Target, the energy transducer TonB from Shewanella (possibly a single domain): MLKQPAMKISASELSRYWLPVSDSYQFEIDESLPAKGYVEARYLIDSEGRVHKVTFTSMTDPQWGEVVREMLAQYQYTPSAYNTKLIPVWVSNEFTLTK

Starting nanobody, numbered sequentially along its chain: QVQLQESGGGSVQAGGSLTLSCAASGYTFSTYAMGWFRQAPGKENEGVAAISSSDGSTTYADSVKGRFTISRDNAKDTVYLRMNSLKPEDTAIYYCASGLFGSGWPRIIQYWGQGTQVTVSS

Backbone model:
């Protein structure tokens, strides 16, 4: 059985391989959350389009980190038309967040 | 490389109209929500309008409802903001944004444009 190694890509290359299934997600917003947030995360998209192994490389507040973790736990991807081999990817991505 | 480029900004007298455009490239435009944000001098960046990729539904800040209209053209990878009945308080740098809705509002932004100035004089 052949295993396909994951390719490292930037956020700008992501849509060549994997496309988000939805543009809407649910997460908890409470009064203690800062008005603005910034998070950099690295994660794996497997050959079934599921997200794994989320690591934060930068964040302005741990609460925003948890929002991103909850969002990525809901993330599902579908392969692009280009990605016929279902190539798994490691992606480094950044998120700007507002309350 | 992802690029969001705004155009259509400028100066206009109160009561006037402007239409902003944002041309997207380097990614699959049709799978992301699109939105407009603005920042006036000395104020925090605020969401103005957003449009869903999935059903085309729109959301507006209360301060612009009835005056502003967001639309998108997936064939041209472009989002628009038509601004009517402009007021001096609409003066700001307007930013195109691509991202995701969080709990019904455009809270999660992955890509930002460079901004275009809109100035409304009395």
């Amino acid at each position: 059985m052949l295993k396909q190694p994951a390719m490292k890509i930037s956020a700008s290359e992501l849509s060549r391989y994997w496309l988000p299934v939805s543009d809407s997600y649910q997460f908890e917003i409470d009064e203690s959350l800062p008005a603005k947030g910034y998070v950099e995360a690295r994660y794996l998209i497997d050959s079934e389009g599921r997200v794994h192994k989320v690591t934060f490389t930068s964040m302005t507040d741990p609460q925003w980190g948890e929002v991103v973790r909850e969002m990525l736990a809901q993330y599902q991807y579908t392969p692009s038309a280009y990605n016929t081999k279902l190539i798994p990817v490691w992606v480094s991505n950044e998120f700007t967040l507002t309350k | 490389q992802v690029q969001l480029q705004e155009s259509g900004g400028g100066s206009v007298q109160a009561g006037g109209s402007l239409t902003l455009s944002c041309a997207a490239s380097g990614y699959t435009f049709s799978t992301y929500a699109m939105g407009w944000f603005r920042q006036a001098p000395g104020k925090e960046n605020e969401g103005v309008a957003a449009i869903s990729s999935s059903d085309g539904s729109t959301t507006y800040a209360d301060s612009v409802k009835g005056r502003f209209t967001i639309s998108r053209d997936n064939a041209k990878d472009t989002v628009y903001l038509r601004m009517n009945s402009l007021k001096p308080e609409d003066t700001a740098i307007y930013y195109c944004a691509s991202g995701l809705f969080g709990s019904g509002w455009p809270r999660i932004i992955q890509y930002w444009g460079q901004g275009t100035q809109v100035t409304v004089s009395s």

Every structure and binding outcome here is predicted by computation, not measured.

## Mutant 1

Would dropping Tyr32Gly with Arg107Asn from the panel mean missing a better binder?

Prediction: No, binding declines. In the parent sequence, CDR1 Tyr32 rests on target Pro20, while CDR3 Arg107 lies against target Phe27 and Ile29 and pairs backbones with Thr98. The mutant has no reliable pose. Both substitutions remove packing surface, so either could be responsible.

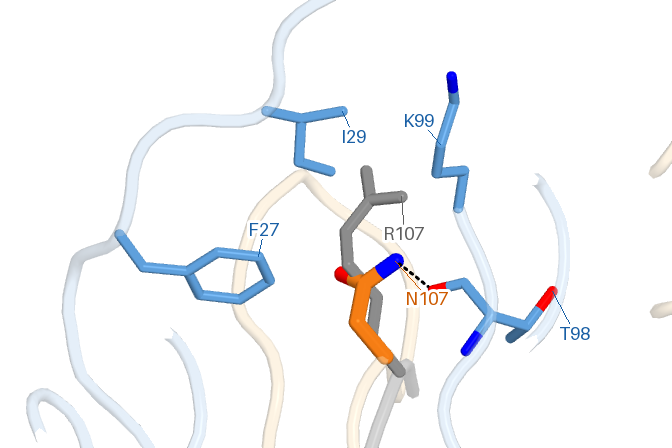
Arg107Asn beside target Phe27, Ile29 and Thr98, with the old side chain gray, the new one orange and target residues blue. Each close-up shows one of several predicted models, with close polar atoms joined by dashes; the discussion ignores those that don't recur across predictions.

## Mutant 2

Does Phe101Leu reduce affinity for the target?

Prediction: No, affinity seems steady. Like phenylalanine, leucine at this CDR3 position touches target Ser24 and keeps backbone hydrogen bonds to Asp23 and Tyr25, suggesting that the ring is dispensable. The parent sequence stays.

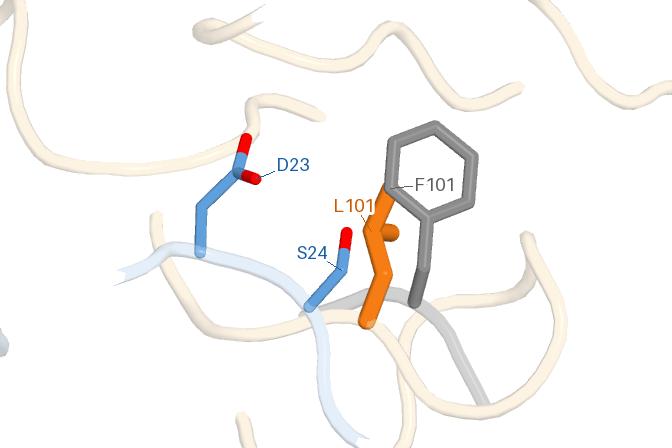
Phe101Leu beside target Asp23 and Ser24.

## Mutant 3

Does Gly99Arg with Tyr111Trp help or harm binding?

Prediction: It harms. In the parent's CDR3, Gly99 grazes target Asp23 and Tyr111 hydrogen-bonds to the backbone of target Ala11. The mutant cannot be placed confidently. Added bulk or the missing hydroxyl might explain this.

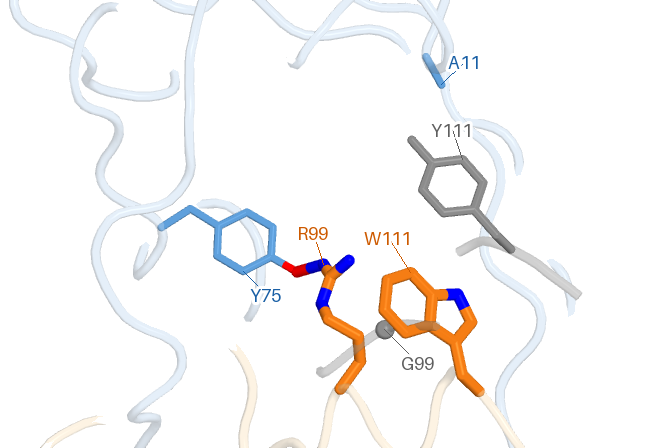
Gly99Arg and Tyr111Trp with target Ala11 and Tyr75.

## Mutant 4

Would leaving out Thr28Leu cost us a better binder?

Prediction: No, it binds about the same. Either residue at this CDR1 position leans on target Leu19, so a larger nonpolar side chain apparently adds little. The parent sequence stays.

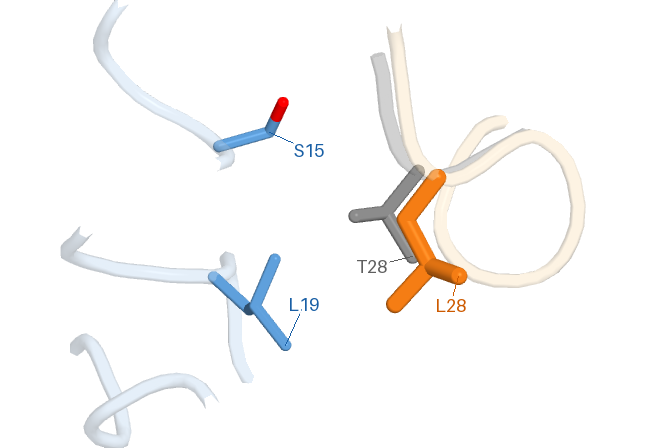
Thr28Leu near target Ser15 and Leu19.

## Mutant 5

Does Phe101Ser with Arg107Val lower affinity?

Prediction: Yes, affinity seems to fall. No dependable pose emerges. Short side chains may fail to cover target Ser24, Phe27 and Ile29 as the parent's do, but the two effects cannot be separated.

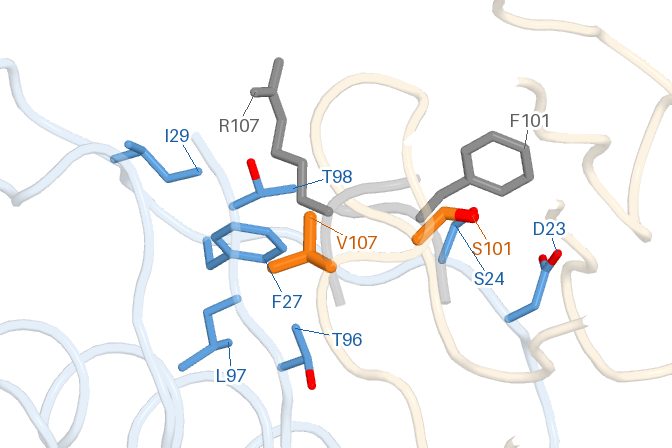
Phe101Ser and Arg107Val near target Ser24, Phe27 and Ile29.

## Mutant 6

Is Phe101Arg with Ile109Leu helpful or harmful?

Prediction: Harmful. Both parent residues make backbone hydrogen bonds, Phe101 to target Asp23 and Tyr25, and CDR3 Ile109 to target Thr96. The mutant's placement is uncertain. Introducing a charge or losing a strand-favoring branched residue could disturb these pairings.

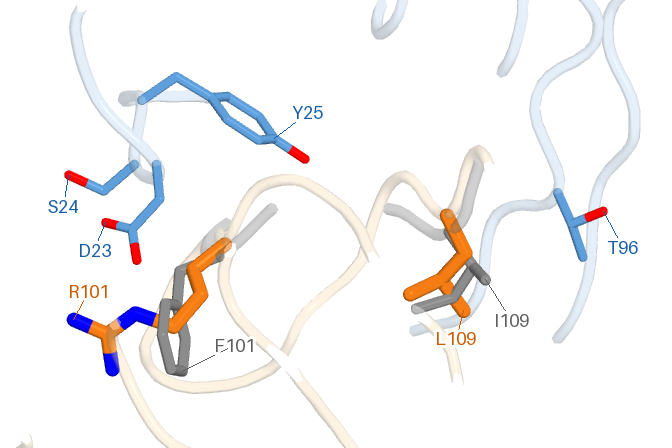
Phe101Arg and Ile109Leu with target Asp23, Tyr25 and Thr96.

## Mutant 7

If we drop Leu100Phe with Phe101Leu, do we miss a better binder?

Prediction: Yes, it binds better. CDR3 Leu100 sits against target Asp23, Tyr25 and Tyr75; phenylalanine keeps these neighbors and also reaches Pro20. Since Phe101Leu alone is neutral, the gain probably comes from the new ring filling this partly aromatic site. Both substitutions enter the parent sequence.

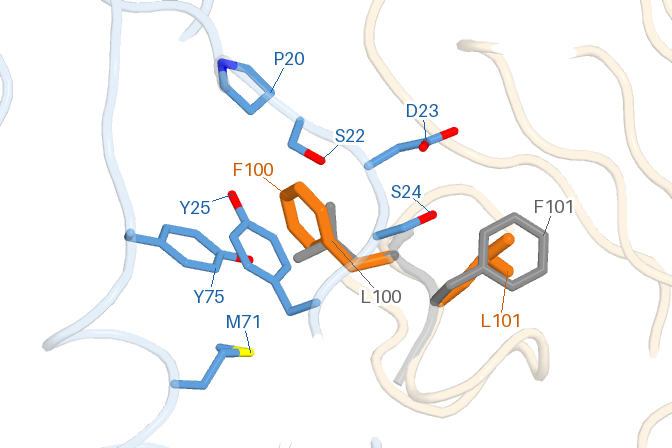
Leu100Phe and Phe101Leu among target Pro20, Asp23, Tyr25 and Tyr75.

## Mutant 8

Does Phe100His weaken binding?

Prediction: Yes, it seems to. Histidine gains a hydrogen bond to target Tyr75 but loses contact with Asp23, and binder Ser103 loses its backbone pairing with target Tyr25. The site appears to prefer a larger, nonpolar ring. Phe100 stays.

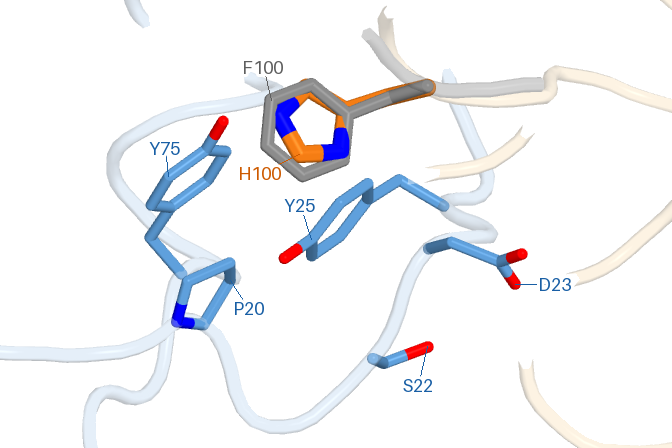
Phe100His among target Pro20, Asp23, Tyr25 and Tyr75.

## Mutant 9

Does Thr28Val with Tyr32Asp help or hurt?

Prediction: It hurts. Val28 keeps contact with target Leu19 and adds Ser15, but Asp32 gives up tyrosine's packing on target Pro20 and brings a negative charge near Asp23. That makes Tyr32Asp the likelier cause, though it is not tested alone.

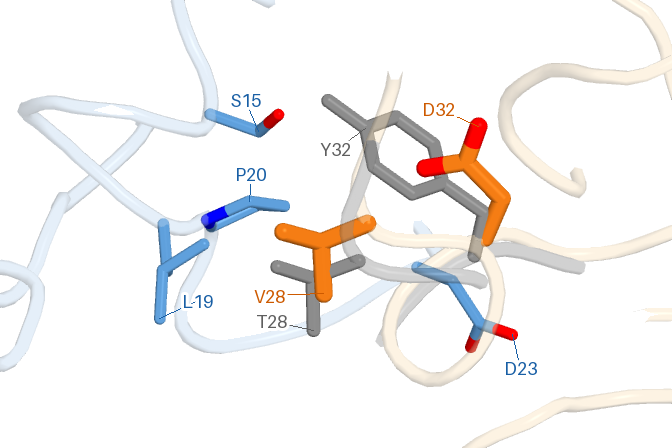
Thr28Val and Tyr32Asp near target Ser15, Leu19, Pro20 and Asp23.

## Mutant 10

Would discarding Ser52Tyr with Ile108Asn mean losing a better binder?

Prediction: No, binding declines sharply. In the parent, CDR2 Ser52 hydrogen-bonds to target Asp23, and CDR3 Ile108 nestles among target Phe27, Met71, Phe95 and Leu97. No credible pose remains. Polar asparagine should suit that hydrophobic patch poorly, and tyrosine may also crowd CDR2.

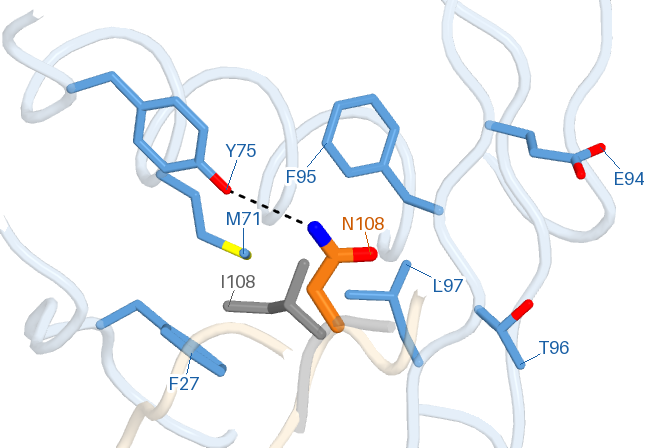
Ile108Asn among target Phe27, Met71, Phe95 and Leu97.

## Mutant 11

Does Ser52Leu reduce affinity?

Prediction: No, affinity seems to increase. Leucine packs against target Asp23 where serine made a hydrogen bond, and binder Ser53 loses its side-chain bond to that residue. Binder Arg107 gains packing on target Thr98. These contacts do not clearly explain the gain. Leu52 joins the parent sequence.

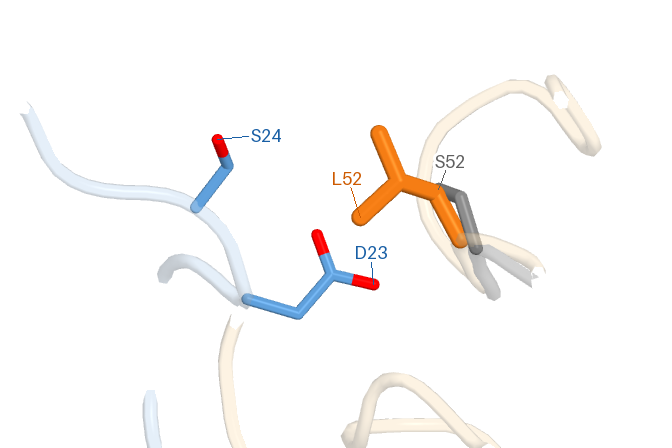
Ser52Leu beside target Asp23 and Ser24.

## Mutant 12

Does Tyr27Phe with Ser103Val help or harm?

Prediction: It harms greatly. In the parent, CDR1 Tyr27 only brushes target Ser15, whereas CDR3 Ser103 hydrogen-bonds to target Tyr25, Gln26 and Phe27. The mutant lacks a trustworthy pose. Valine's side chain cannot hydrogen-bond, a plausible cause, although Tyr27Phe may contribute.

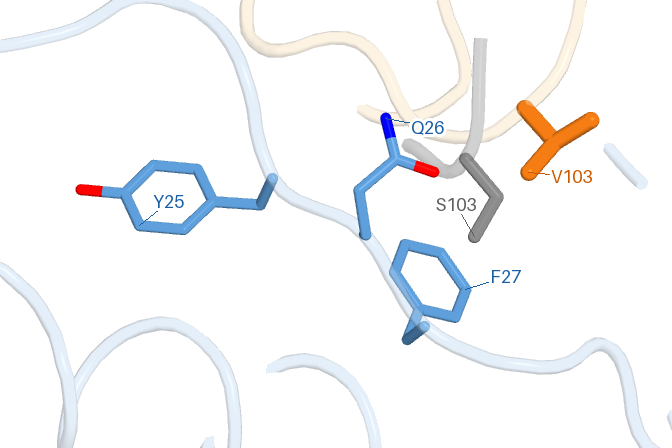
Ser103Val beside target Tyr25, Gln26 and Phe27.

## Mutant 13

Would omitting Ser53Pro mean overlooking a better binder?

Prediction: No, binding is far worse. The backbone of CDR2 Ser53 hydrogen-bonds to target Asp23 in the parent. Proline has no amide hydrogen and restricts the loop, which may be why no convincing pose is found.

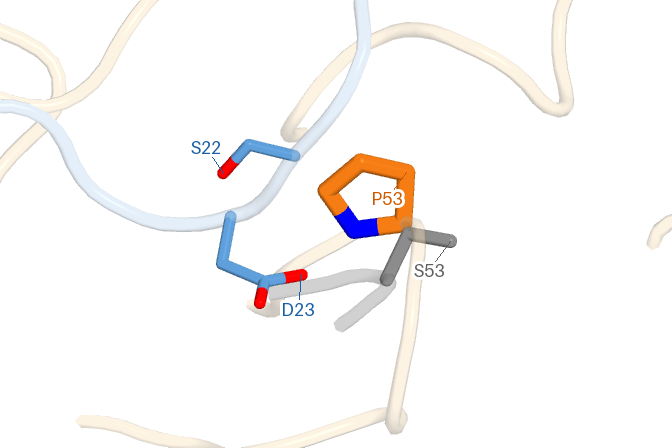
Ser53Pro near target Ser22 and Asp23.

## Mutant 14

Does Gly26Pro with Thr31Ser lower affinity?

Prediction: No, affinity appears to rise. Gly26 skims the target, and Pro26 makes no lasting contact. Ser31 keeps threonine's contact with target Pro20 and adds Leu19. Binder Tyr27 settles onto target Ser15 and Leu19 as Thr28 withdraws. This suggests a favorable reshaping of CDR1, attributable to neither substitution alone. Both are carried forward.

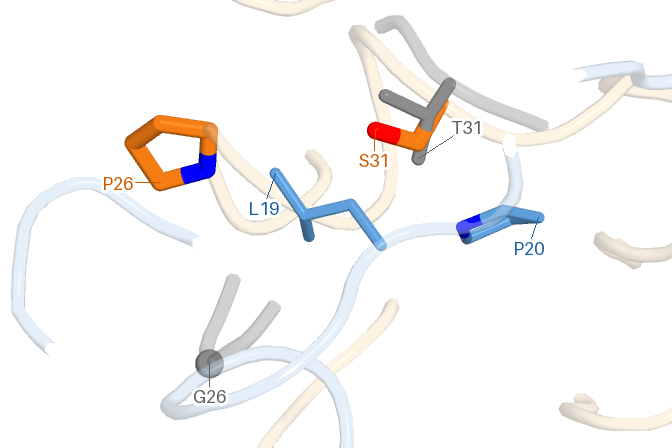
Gly26Pro and Thr31Ser with target Leu19 and Pro20.

## Mutant 15

Is Ser31Trp with Phe100Val a help or a hindrance?

Prediction: A hindrance. Trp31 retains serine's contacts and reaches target Thr78, but Val100 trades target Pro20 and Ser22 for Ser24. Valine probably underfills the site, though tryptophan's bulk could also matter. The parent sequence stays.

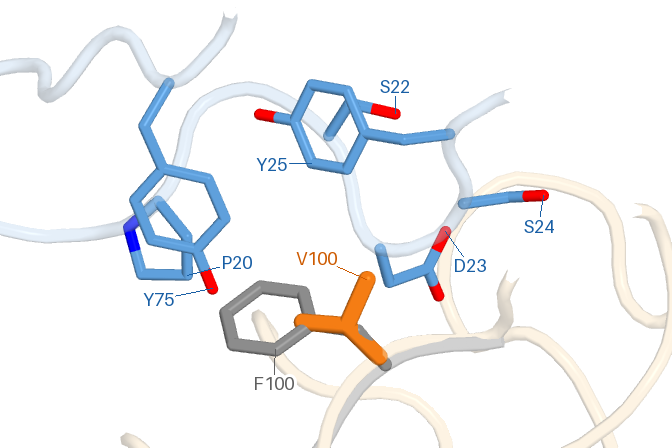
Phe100Val among target Pro20, Ser22, Tyr25 and Tyr75.

## Mutant 16

Would dropping Thr28His with Ser103His cost us a better binder?

Prediction: Yes, binding improves. Thr28 hardly meets target Ser15, whereas His28 packs against it and forms a hydrogen bond. His103 loses serine's backbone pairing with target Tyr25 but keeps the bond to Phe27, bonds to Gln26 and reaches Ile29. Polar rings may suit both sites by combining hydrogen bonding with packing. The pair enters the parent sequence.

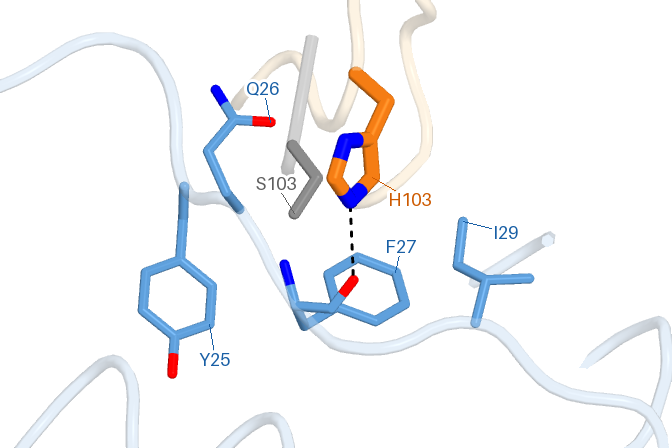
Ser103His beside target Tyr25, Gln26, Phe27 and Ile29.

## Mutant 17

Does Leu52Ser with Leu101Phe reduce affinity?

Prediction: No, affinity seems unchanged. Ser52 trades packing for a hydrogen bond to target Asp23, and Phe101 regains contact with target Ser24, while binder Ser54 loses its bonds to Asp23. These changes may cancel, so Leu52's earlier advantage could depend on context. The parent sequence stays.

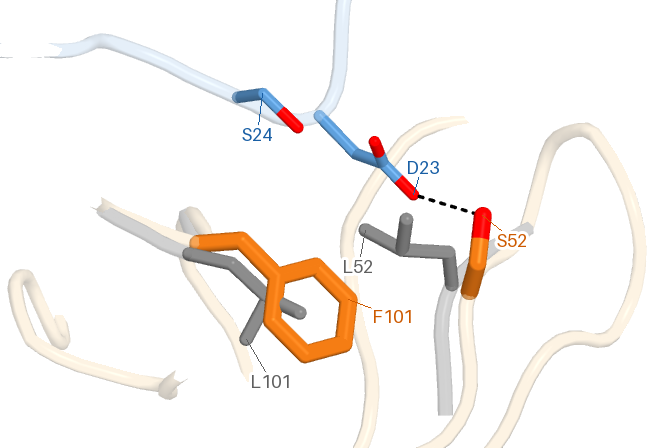
Leu52Ser and Leu101Phe beside target Asp23 and Ser24.

## What the predictions favor

The best design is mutant 16, predicted to bind far better than the start through a confidently modelled interface. It carries Gly26Pro, Thr28His, Thr31Ser, Ser52Leu, Leu100Phe, Phe101Leu and Ser103His.

Final sequence: QVQLQESGGGSVQAGGSLTLSCAASPYHFSSYAMGWFRQAPGKENEGVAAILSSDGSTTYADSVKGRFTISRDNAKDTVYLRMNSLKPEDTAIYYCASGFLGHGWPRIIQYWGQGTQVTVSS

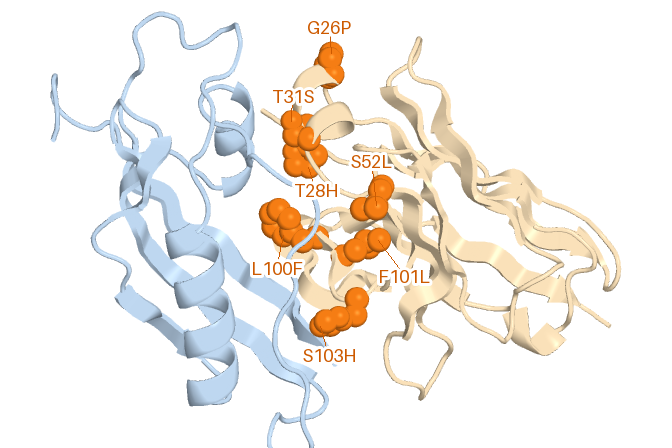
The final complex, with the target pale blue, the binder pale orange and the changed side chains as orange spheres.

CDR3 carries much of the modelled interface. The predictions favor phenylalanine at binder position 100, against target Pro20, Met71 and Tyr75, and either leucine or phenylalanine at 101, whose backbone pairs with target Asp23 and Tyr25. Position 103 appears to suit a polar residue such as histidine beside target Gln26. Long Arg107 and hydrophobic Ile108 cover target Phe27, while Ile109 pairs with the target strand at Thr96; these three are changed only in paired substitutions, all unfavorable.

In CDR1, the favored design combines Pro26 and small Ser31 with His28 on target Ser15 and aromatic Tyr32 on target Pro20. In CDR2, binder position 52 accepts leucine or serine, and Ser53 offers its backbone to target Asp23.

The clearest things to avoid are proline at binder position 53 and histidine at 100. Paired substitutions argue more tentatively against shrinking 32, 100 or 107, enlarging 99, or placing serine or arginine at 101, valine at 103 or a polar residue at 108.